Substitutions in a minibinder against a Corynebacterium META domain protein

The starting design was a 92-residue minibinder with two helices lying against a META domain protein from Corynebacterium. Every structure and outcome here was computed, and no measured binding data were involved.

Target sequence: MKARVLAIAAVGVLAACSAPPPTITEATWQVTNIWTDPGAPAAVPVGGALAFGEASLAGTTGCSPIQGAVTFTRDGATVAAKDAQSVTIDRIEVEAAPADCRAAWTHEQLSALLVPGATFDLYQPHDTELTLTLRGDEIDRPAIGLSSLG

Starting design: GLSTKEEIKVLKIILKILKEMVASSKKNFVKPLKELRAIWKYLKSKGEEEDAEGVKQMMTNVVHAEFHTEYELNQMIKVAKKEIKKAEKELQ

Predicted complex (target, then binder):
């Protein structure tokens, strides 16, 4: 019992012992939250995963593959992902979902958010936690919560 | 000490509690976010752009905090599931 409870309790302690976080491009990110309805809690989607290269985006909506091009920026300048404050979708390709896909909601949300010109502010509190927040003038900014596969 | 059967029972209760905390975290953010939205609209209507921007940043920080809370709880859930599986194998 002690060893098992200690393992569970230690989750937060590891986060406090910070090494520099790895770059966003070193992980495959599972979609764990989408918040697009300001009157509702953030939803836990079925499916969805993203992987970034220095100028590319790949992944799945849970229904269809995602392929695209991105630019990482800091203070208005193009930078490497490790130095970025934000990422802009330059180009995106996502096919229509099959009619019987279980992840149709996730597909619809990601397809609506990941559009050319969309810029997301990056927040990485851990090497395995990432939040993308859509840039905009309104207070209710859509957000995508992501967790590393490990 | 506890037997392995007793440990599994306790671990499953802990797992249930952690899942309930995730659900509670999601639910508890809705009303405060609605209230921040109302304050932001009021400040915008008064031309208080700097203060409105501050409230917008507060909204972003609150969303970050909720997502991080769920992340930490889900990491504990992941470990609890692994410990239950290990203990169940010991009973074979």
């Amino acid at each position: 019992m002690k060893a098992r409870v200690l393992a569970i309790a230690a989750v937060g302690v590891l986060a406090a012992c910070s090494a520099p976080p790895p770059t966003i491009t070193e992980a495959t990110w599972q979609v764990t939250n989408i918040w697009t309805d300001p009157g509702a809690p953030a939803a836990v989607p079925v499916g969805g995963a993203l992987a970034f290269g220095e100028a590319s985006l790949a992944g799945t909506t849970g229904c269809s593959p995602i392929q695209g091009a991105v630019t990482f920026t800091r203070d208005g300048a193009t930078v490497a992902a490790k130095d970025a404050q934000s990422v802009t979708i330059d180009r995106i390709e996502v096919e229509a979902a099959p009619a019987d896909c279980r992840a149709a909601w996730t597909h619809e949300q990601l397809s609506a958010l990941l559009v050319p010109g969309a810029t997301f502010d990056l927040y990485q509190p851990h090497d395995t936690e990432l939040t993308l927040t859509l840039r905009g003038d309104e207070i209710d900014r859509p957000a995508i919560g992501l967790s590393s596969l490990g | 000490g506890l037997s392995t059967k007793e440990e599994i029972k306790v671990l499953k209760i802990i797992l249930k509690i952690l899942k309930e905390m995730v659900a509670s975290s999601k639910k508890n953010f809705v009303k405060p976010l609605k209230e921040l939205r109302a304050i932001w609209k009021y400040l915008k209507s008064k031309g208080e752009e700097e203060d409105a921007e501050g409230v917008k940043q507060m909204m972003t920080n609150v969303v970050h905090a909720e997502f991080h809370t769920e992340y930490e709880l889900n990491q504990m859930i992941k470990v609890a599931k692994k410990e239950i599986k290990k203990a169940e194998k010991e009973l074979q």

Binder helix 1 ran along the target's loop from P38 to A42 and reached target I139 and D140. Helix 2 crossed the target's strands with V63, H64, F67 and Y71, then met its N-terminal helix around I8 and V11. Binder E7, E83 and E90 formed salt bridges with target R4. Each step was compared with the best design up to that point, the working design.

Step 1, K26→A/E83→Y, was predicted to be equivalent to the starting design. Binder K26 had hydrogen-bonded to the backbone of target A42, whereas alanine only grazed P41 and A42. E83 had paired with target R4, and tyrosine found no lasting contact. Both polar interactions seemed dispensable here, perhaps because other glutamates remained near R4. The starting design stayed.

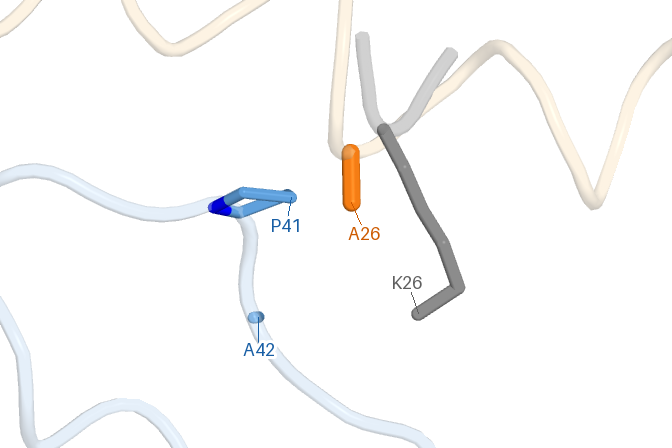
K26→A near target P41 and A42, with the old side chain gray, the new one orange and target residues blue. The close-ups each come from a single predicted structure, whose polar contacts are dashed; the text goes by what most predictions agree on, which may be fewer bonds.

Step 2, R37→E/F67→P, gave a large loss in predicted affinity. The variant could not be placed reliably on the target. Binder R37 had formed a salt bridge with target D140, which glutamate would be expected to repel. F67 had rested on target N33, A42, T131, A143 and G145, and proline both removes that ring and disrupts helices. Either substitution could have been enough.

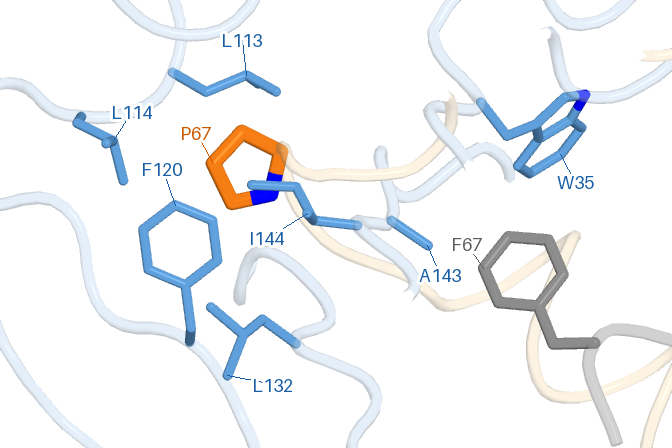
F67→P laid onto the earlier pose, with target W35, L132, A143 and I144.

Step 3, F67→W/M76→I/A87→E, looked like a major downgrade in silico. Again no convincing binding position emerged. Tryptophan may have been too bulky for the site binder F67 occupied. However, M76 had lain against target I8 and V11, where branched isoleucine might fit differently, and A87 had brushed target R4, so the cause was not isolated.

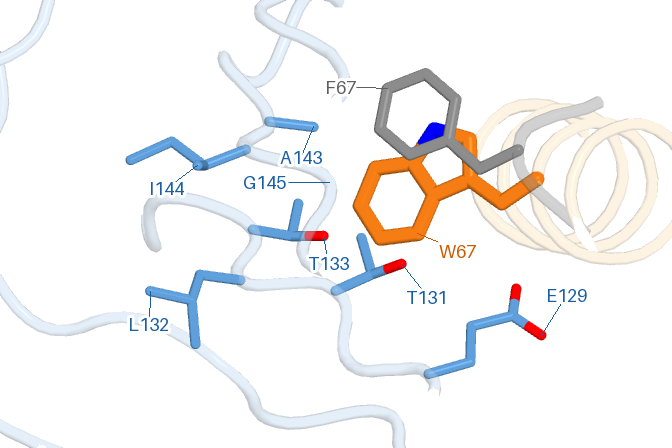
F67→W laid onto the earlier pose, with target T131, T133, A143 and G145.

Step 4, F67→Y/Y71→F, was predicted to be far worse than the working design. Its placement was too uncertain to read new contacts from. The pair added a hydroxyl at binder position 67 and removed one from Y71, which had hydrogen-bonded to target T128. A hydroxyl buried without a partner is costly, which could explain trouble at 67, though the lost bond may also have contributed.

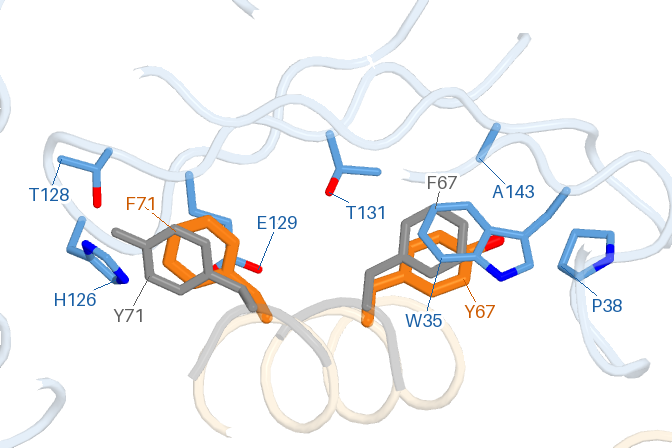
F67→Y/Y71→F with target W35, H126, T128, T131 and A143.

Step 5, V30→M/H68→S, brought a gain in predicted affinity. Binder V30 had touched only target P41, while the longer, flexible methionine lay along G39, A40 and P41. Serine gave up the histidine's packing against target H126 and E129 but kept the hydrogen bonds to E129. Nearby, binder L33 picked up target P38, and K26 traded its bond to target A42 for packing. Fuller coverage of the loop was a plausible reason, though the substitutions were not tested separately. Both entered the working design.

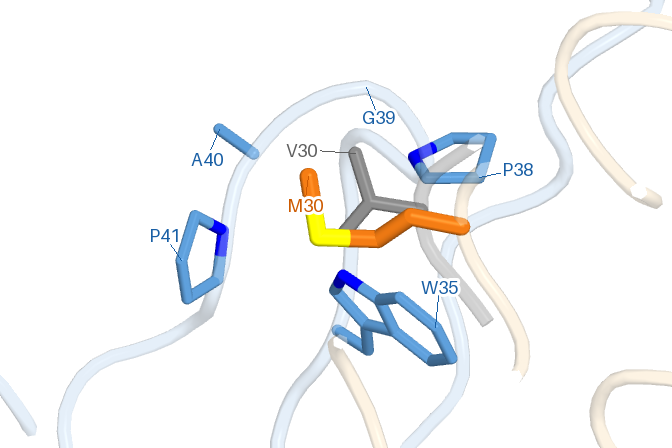
V30→M with target P38, G39, A40 and P41.

Step 6, K34→Y/F67→W, looked like a severe downgrade in the calculations. No dependable complex was found. Binder K34 had leaned on target G39, and F67 by then also touched target W35 and I144. Tryptophan had now fared badly with different companion substitutions, strengthening the inference that this site had little room for a larger ring.

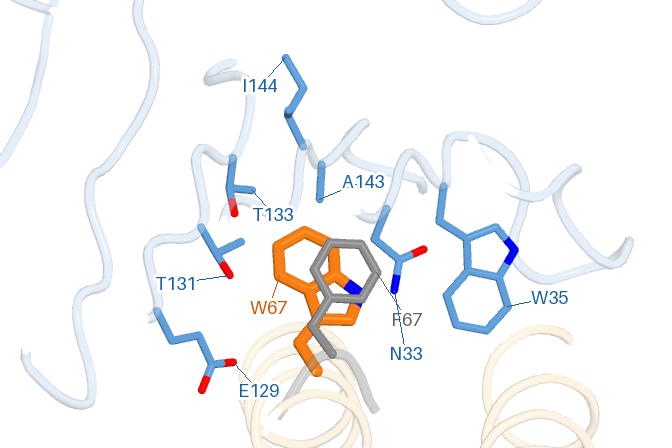
F67→W laid onto the earlier pose, with target N33, W35, T131 and A143.

Step 7, L11→I/G54→A/V62→L, was predicted to beat the working design. Isoleucine sat against target R4 as leucine had, and binder positions 54 and 62 had no persistent target contact before or after. Binder A87 gained packing on R4, but the contacts explained little. Alanine and leucine favor helices more than glycine and valine do, so a steadier helix 2 was one possibility. All three were carried forward.

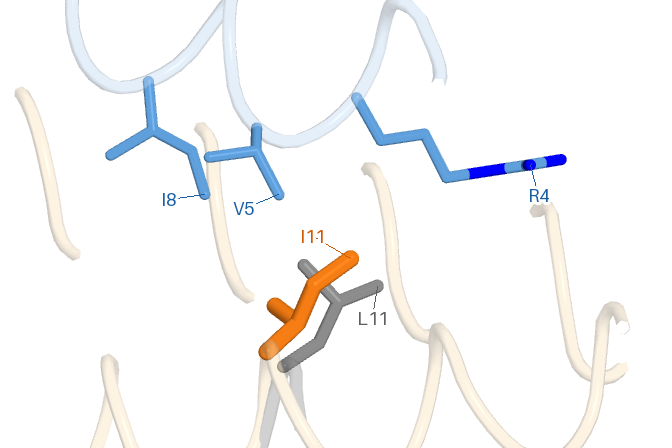
L11→I with target R4, V5 and I8.

Step 8, E70→S/Y71→L, raised the predicted affinity. Serine kept the glutamate's hydrogen bond to target N33 with a shorter, uncharged side chain. Leucine let go of target H126 and T128, hydrogen bond included, kept E129 and S147, and added T32. On helix 1, binder K26 and F29 settled onto target P41, and K26 regained its bond to the A42 backbone. The smaller side chains may have let the binder seat better. Both were kept, and the result suggested that F67→Y had been the larger problem in step 4.

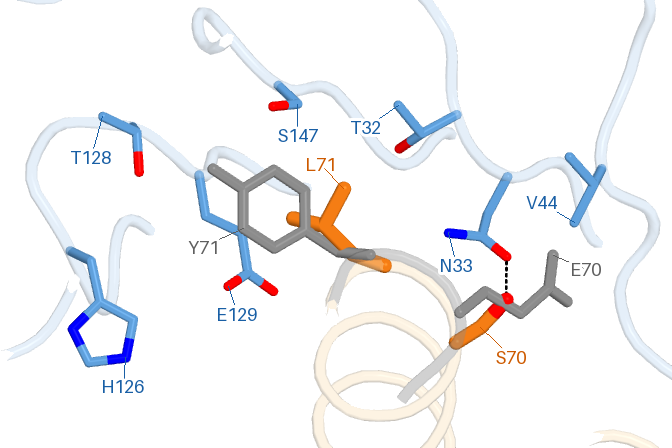
E70→S/Y71→L with target T32, N33, H126, T128, E129 and S147.

Step 9, V22→K/I39→L, was a large downgrade when checked in silico. Neither binder position had held the target before, and the new lysine merely brushed target V44. Yet binder F29 came off target W35 and P41, and S68 lost its backbone bond to target E129. New contacts from binder A54 and Q57 to the target's N-terminal helix suggested a shifted pose, possibly from disturbed packing within the binder.

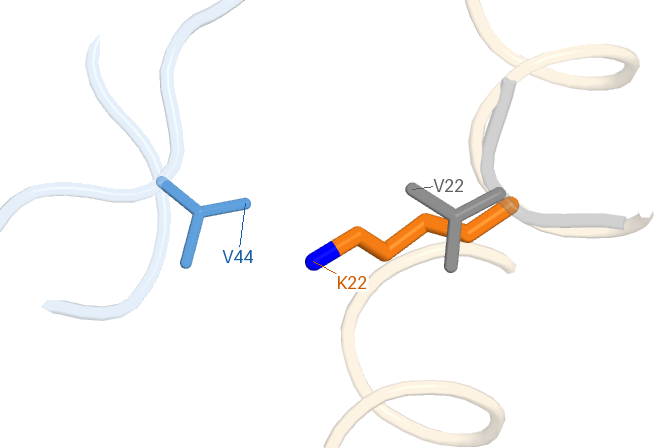
V22→K near target V44, with the old binder laid onto the new pose.

Step 10, I39→L/T69→E, was predicted to fall far below the working design. Neither position engaged the target in either version, so any effect was probably indirect. Binder F29 again left target W35 and P41, and K26 lost its bond to target A42. I39→L was shared with the previous step, making it a suspect without proving it responsible.

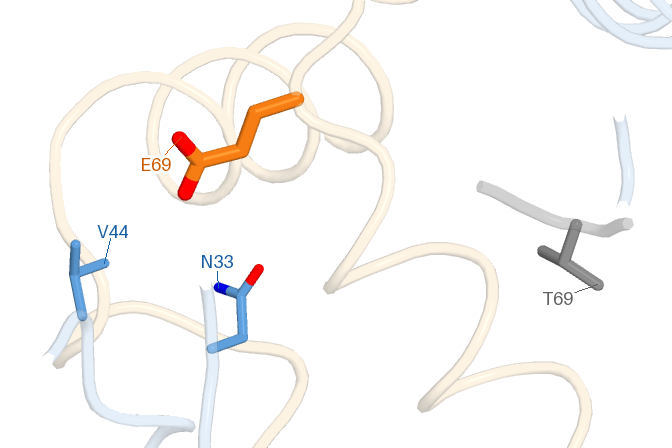
T69→E with target N33 and V44, the old binder laid onto the new pose.

Step 11, V10→I/S25→L/Y42→F, lowered the predicted affinity. All three substitutions made helix 1 more hydrophobic, but neither old nor new side chains had a lasting hold on the target. Binder F29 lost target W35 and P41, and R37 stopped packing against target P38. The contacts did not reveal why those neighbors moved.

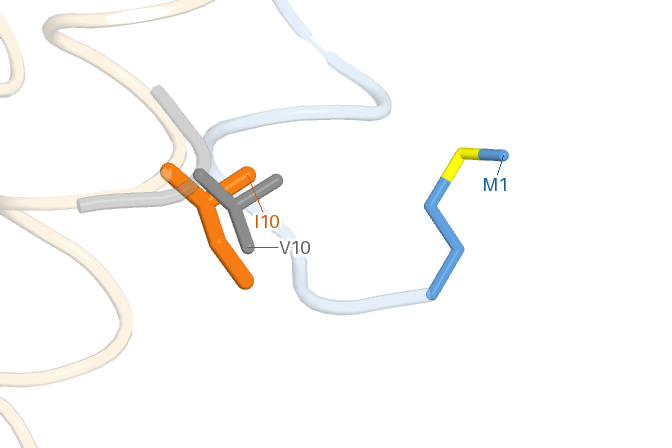
V10→I with target M1.

Step 12, R37→V/Q75→W, looked like a steep downgrade in the model. The variant had no trustworthy placement. Valine could supply neither binder R37's salt bridge to target D140 nor its hydrogen bond to the P38 backbone. Tryptophan also added bulk where Q75 had met target V11. Together with step 2, this suggested that the arginine mattered, although it was never replaced alone.

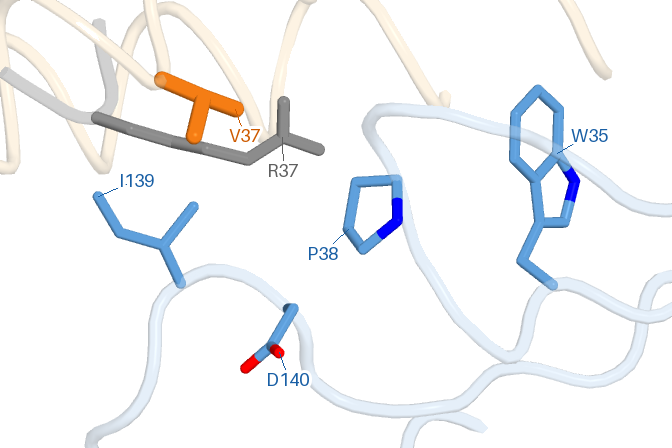
R37→V with target W35, P38, I139 and D140.

Step 13, E7→R/V10→Y/K26→Y, was predicted to be worse than the working design. Binder E7's salt bridge to target R4 disappeared, and the arginine, now a like charge, made no stable contact. Position 10 stayed off the target, while Y26 preserved the lysine's contacts with target P41 and A42. The charge reversal was a likely contributor, but binder F29 also slipped off P41.

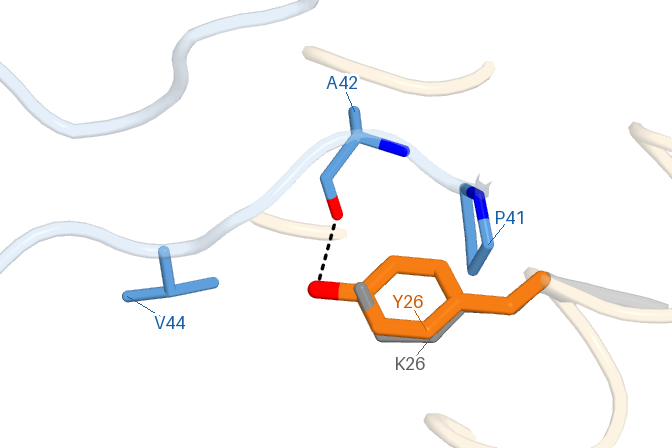
K26→Y with target P41, A42 and V44.

Step 14, S25→L/K26→N/I39→L, came with a loss in predicted affinity. The shorter asparagine still touched target P41 but lacked the bond to A42, and positions 25 and 39 remained outside the interface. Binder F29 lost target W35 and P41, and R37 lost its packing on target P38. A new hydrogen bond from binder K78 to the backbone of target G150 apparently did not compensate.

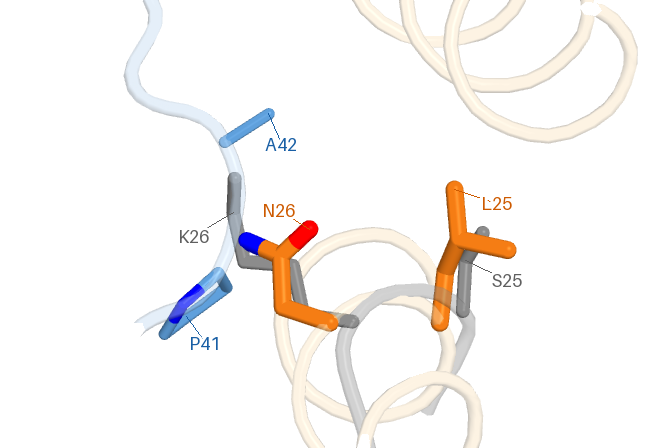
S25→L/K26→N with target P41 and A42.

Step 15, E7→Q/F29→E/E83→L, looked like a large downgrade in silico. Binder positions 7 and 83 both lost their salt bridges to target R4, with glutamine only skimming target M1 and R4 and leucine moving onto I8. Glutamate at 29 made none of the ring's contacts with target W35 and P41, and binder K26 also left the loop. Since losing E83 had been tolerated in step 1, the changes at 7 and 29 were the stronger suspects.

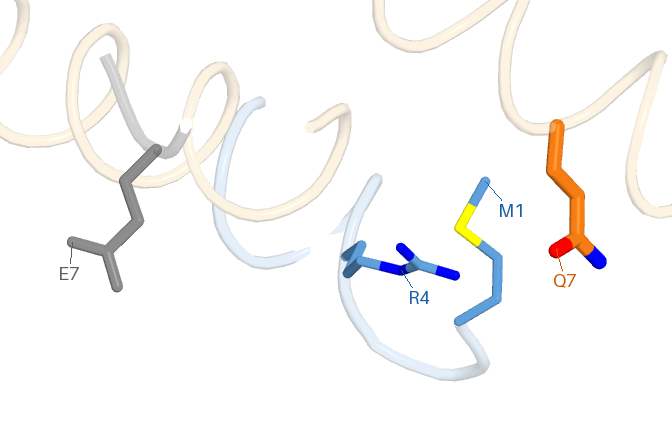
E7→Q with target M1 and R4, the old binder laid onto the new pose.

The best design overall came from step 8 and carried L11→I/V30→M/G54→A/V62→L/H68→S/E70→S/Y71→L. It was predicted to bind far better than the starting design, with a confidently modelled interface.

Final design: GLSTKEEIKVIKIILKILKEMVASSKKNFMKPLKELRAIWKYLKSKGEEEDAEAVKQMMTNLVHAEFSTSLELNQMIKVAKKEIKKAEKELQ

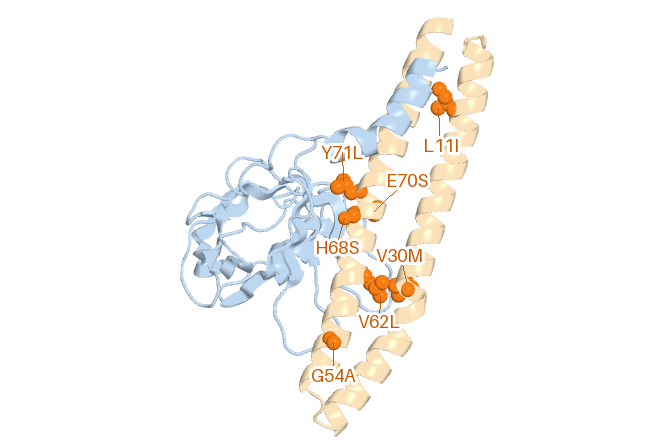
The final complex, with the target pale blue, the binder pale orange and side chains that differ from the start as orange spheres.

Against this target, the predictions favored phenylalanine at binder position 67, seated among target N33, W35, T131 and A143 to G145. Every variant with proline, tyrosine or tryptophan there fared far worse. Beside it, they favored small hydrogen-bonding side chains at 68 and 70, facing target E129 and N33, and leucine at 71. Target W35 and the P38 to A42 loop suited hydrophobic cover from binder F29, M30 and L33, and every setback after step 8 with a readable pose lost F29's contact with P41.

The favored charges were arginine at binder 37 for target D140 and an acid at 7 for target R4. Binder W40, K56 and M59 on target I139, and V79 and A80 on target I8, persisted but were never varied. The predictions argued against removing those favored charges, putting a charge at 29, or assuming that substitutions away from the interface, such as I39→L and S25→L, are harmless. Because substitutions always came in groups, each single-position preference remains an inference.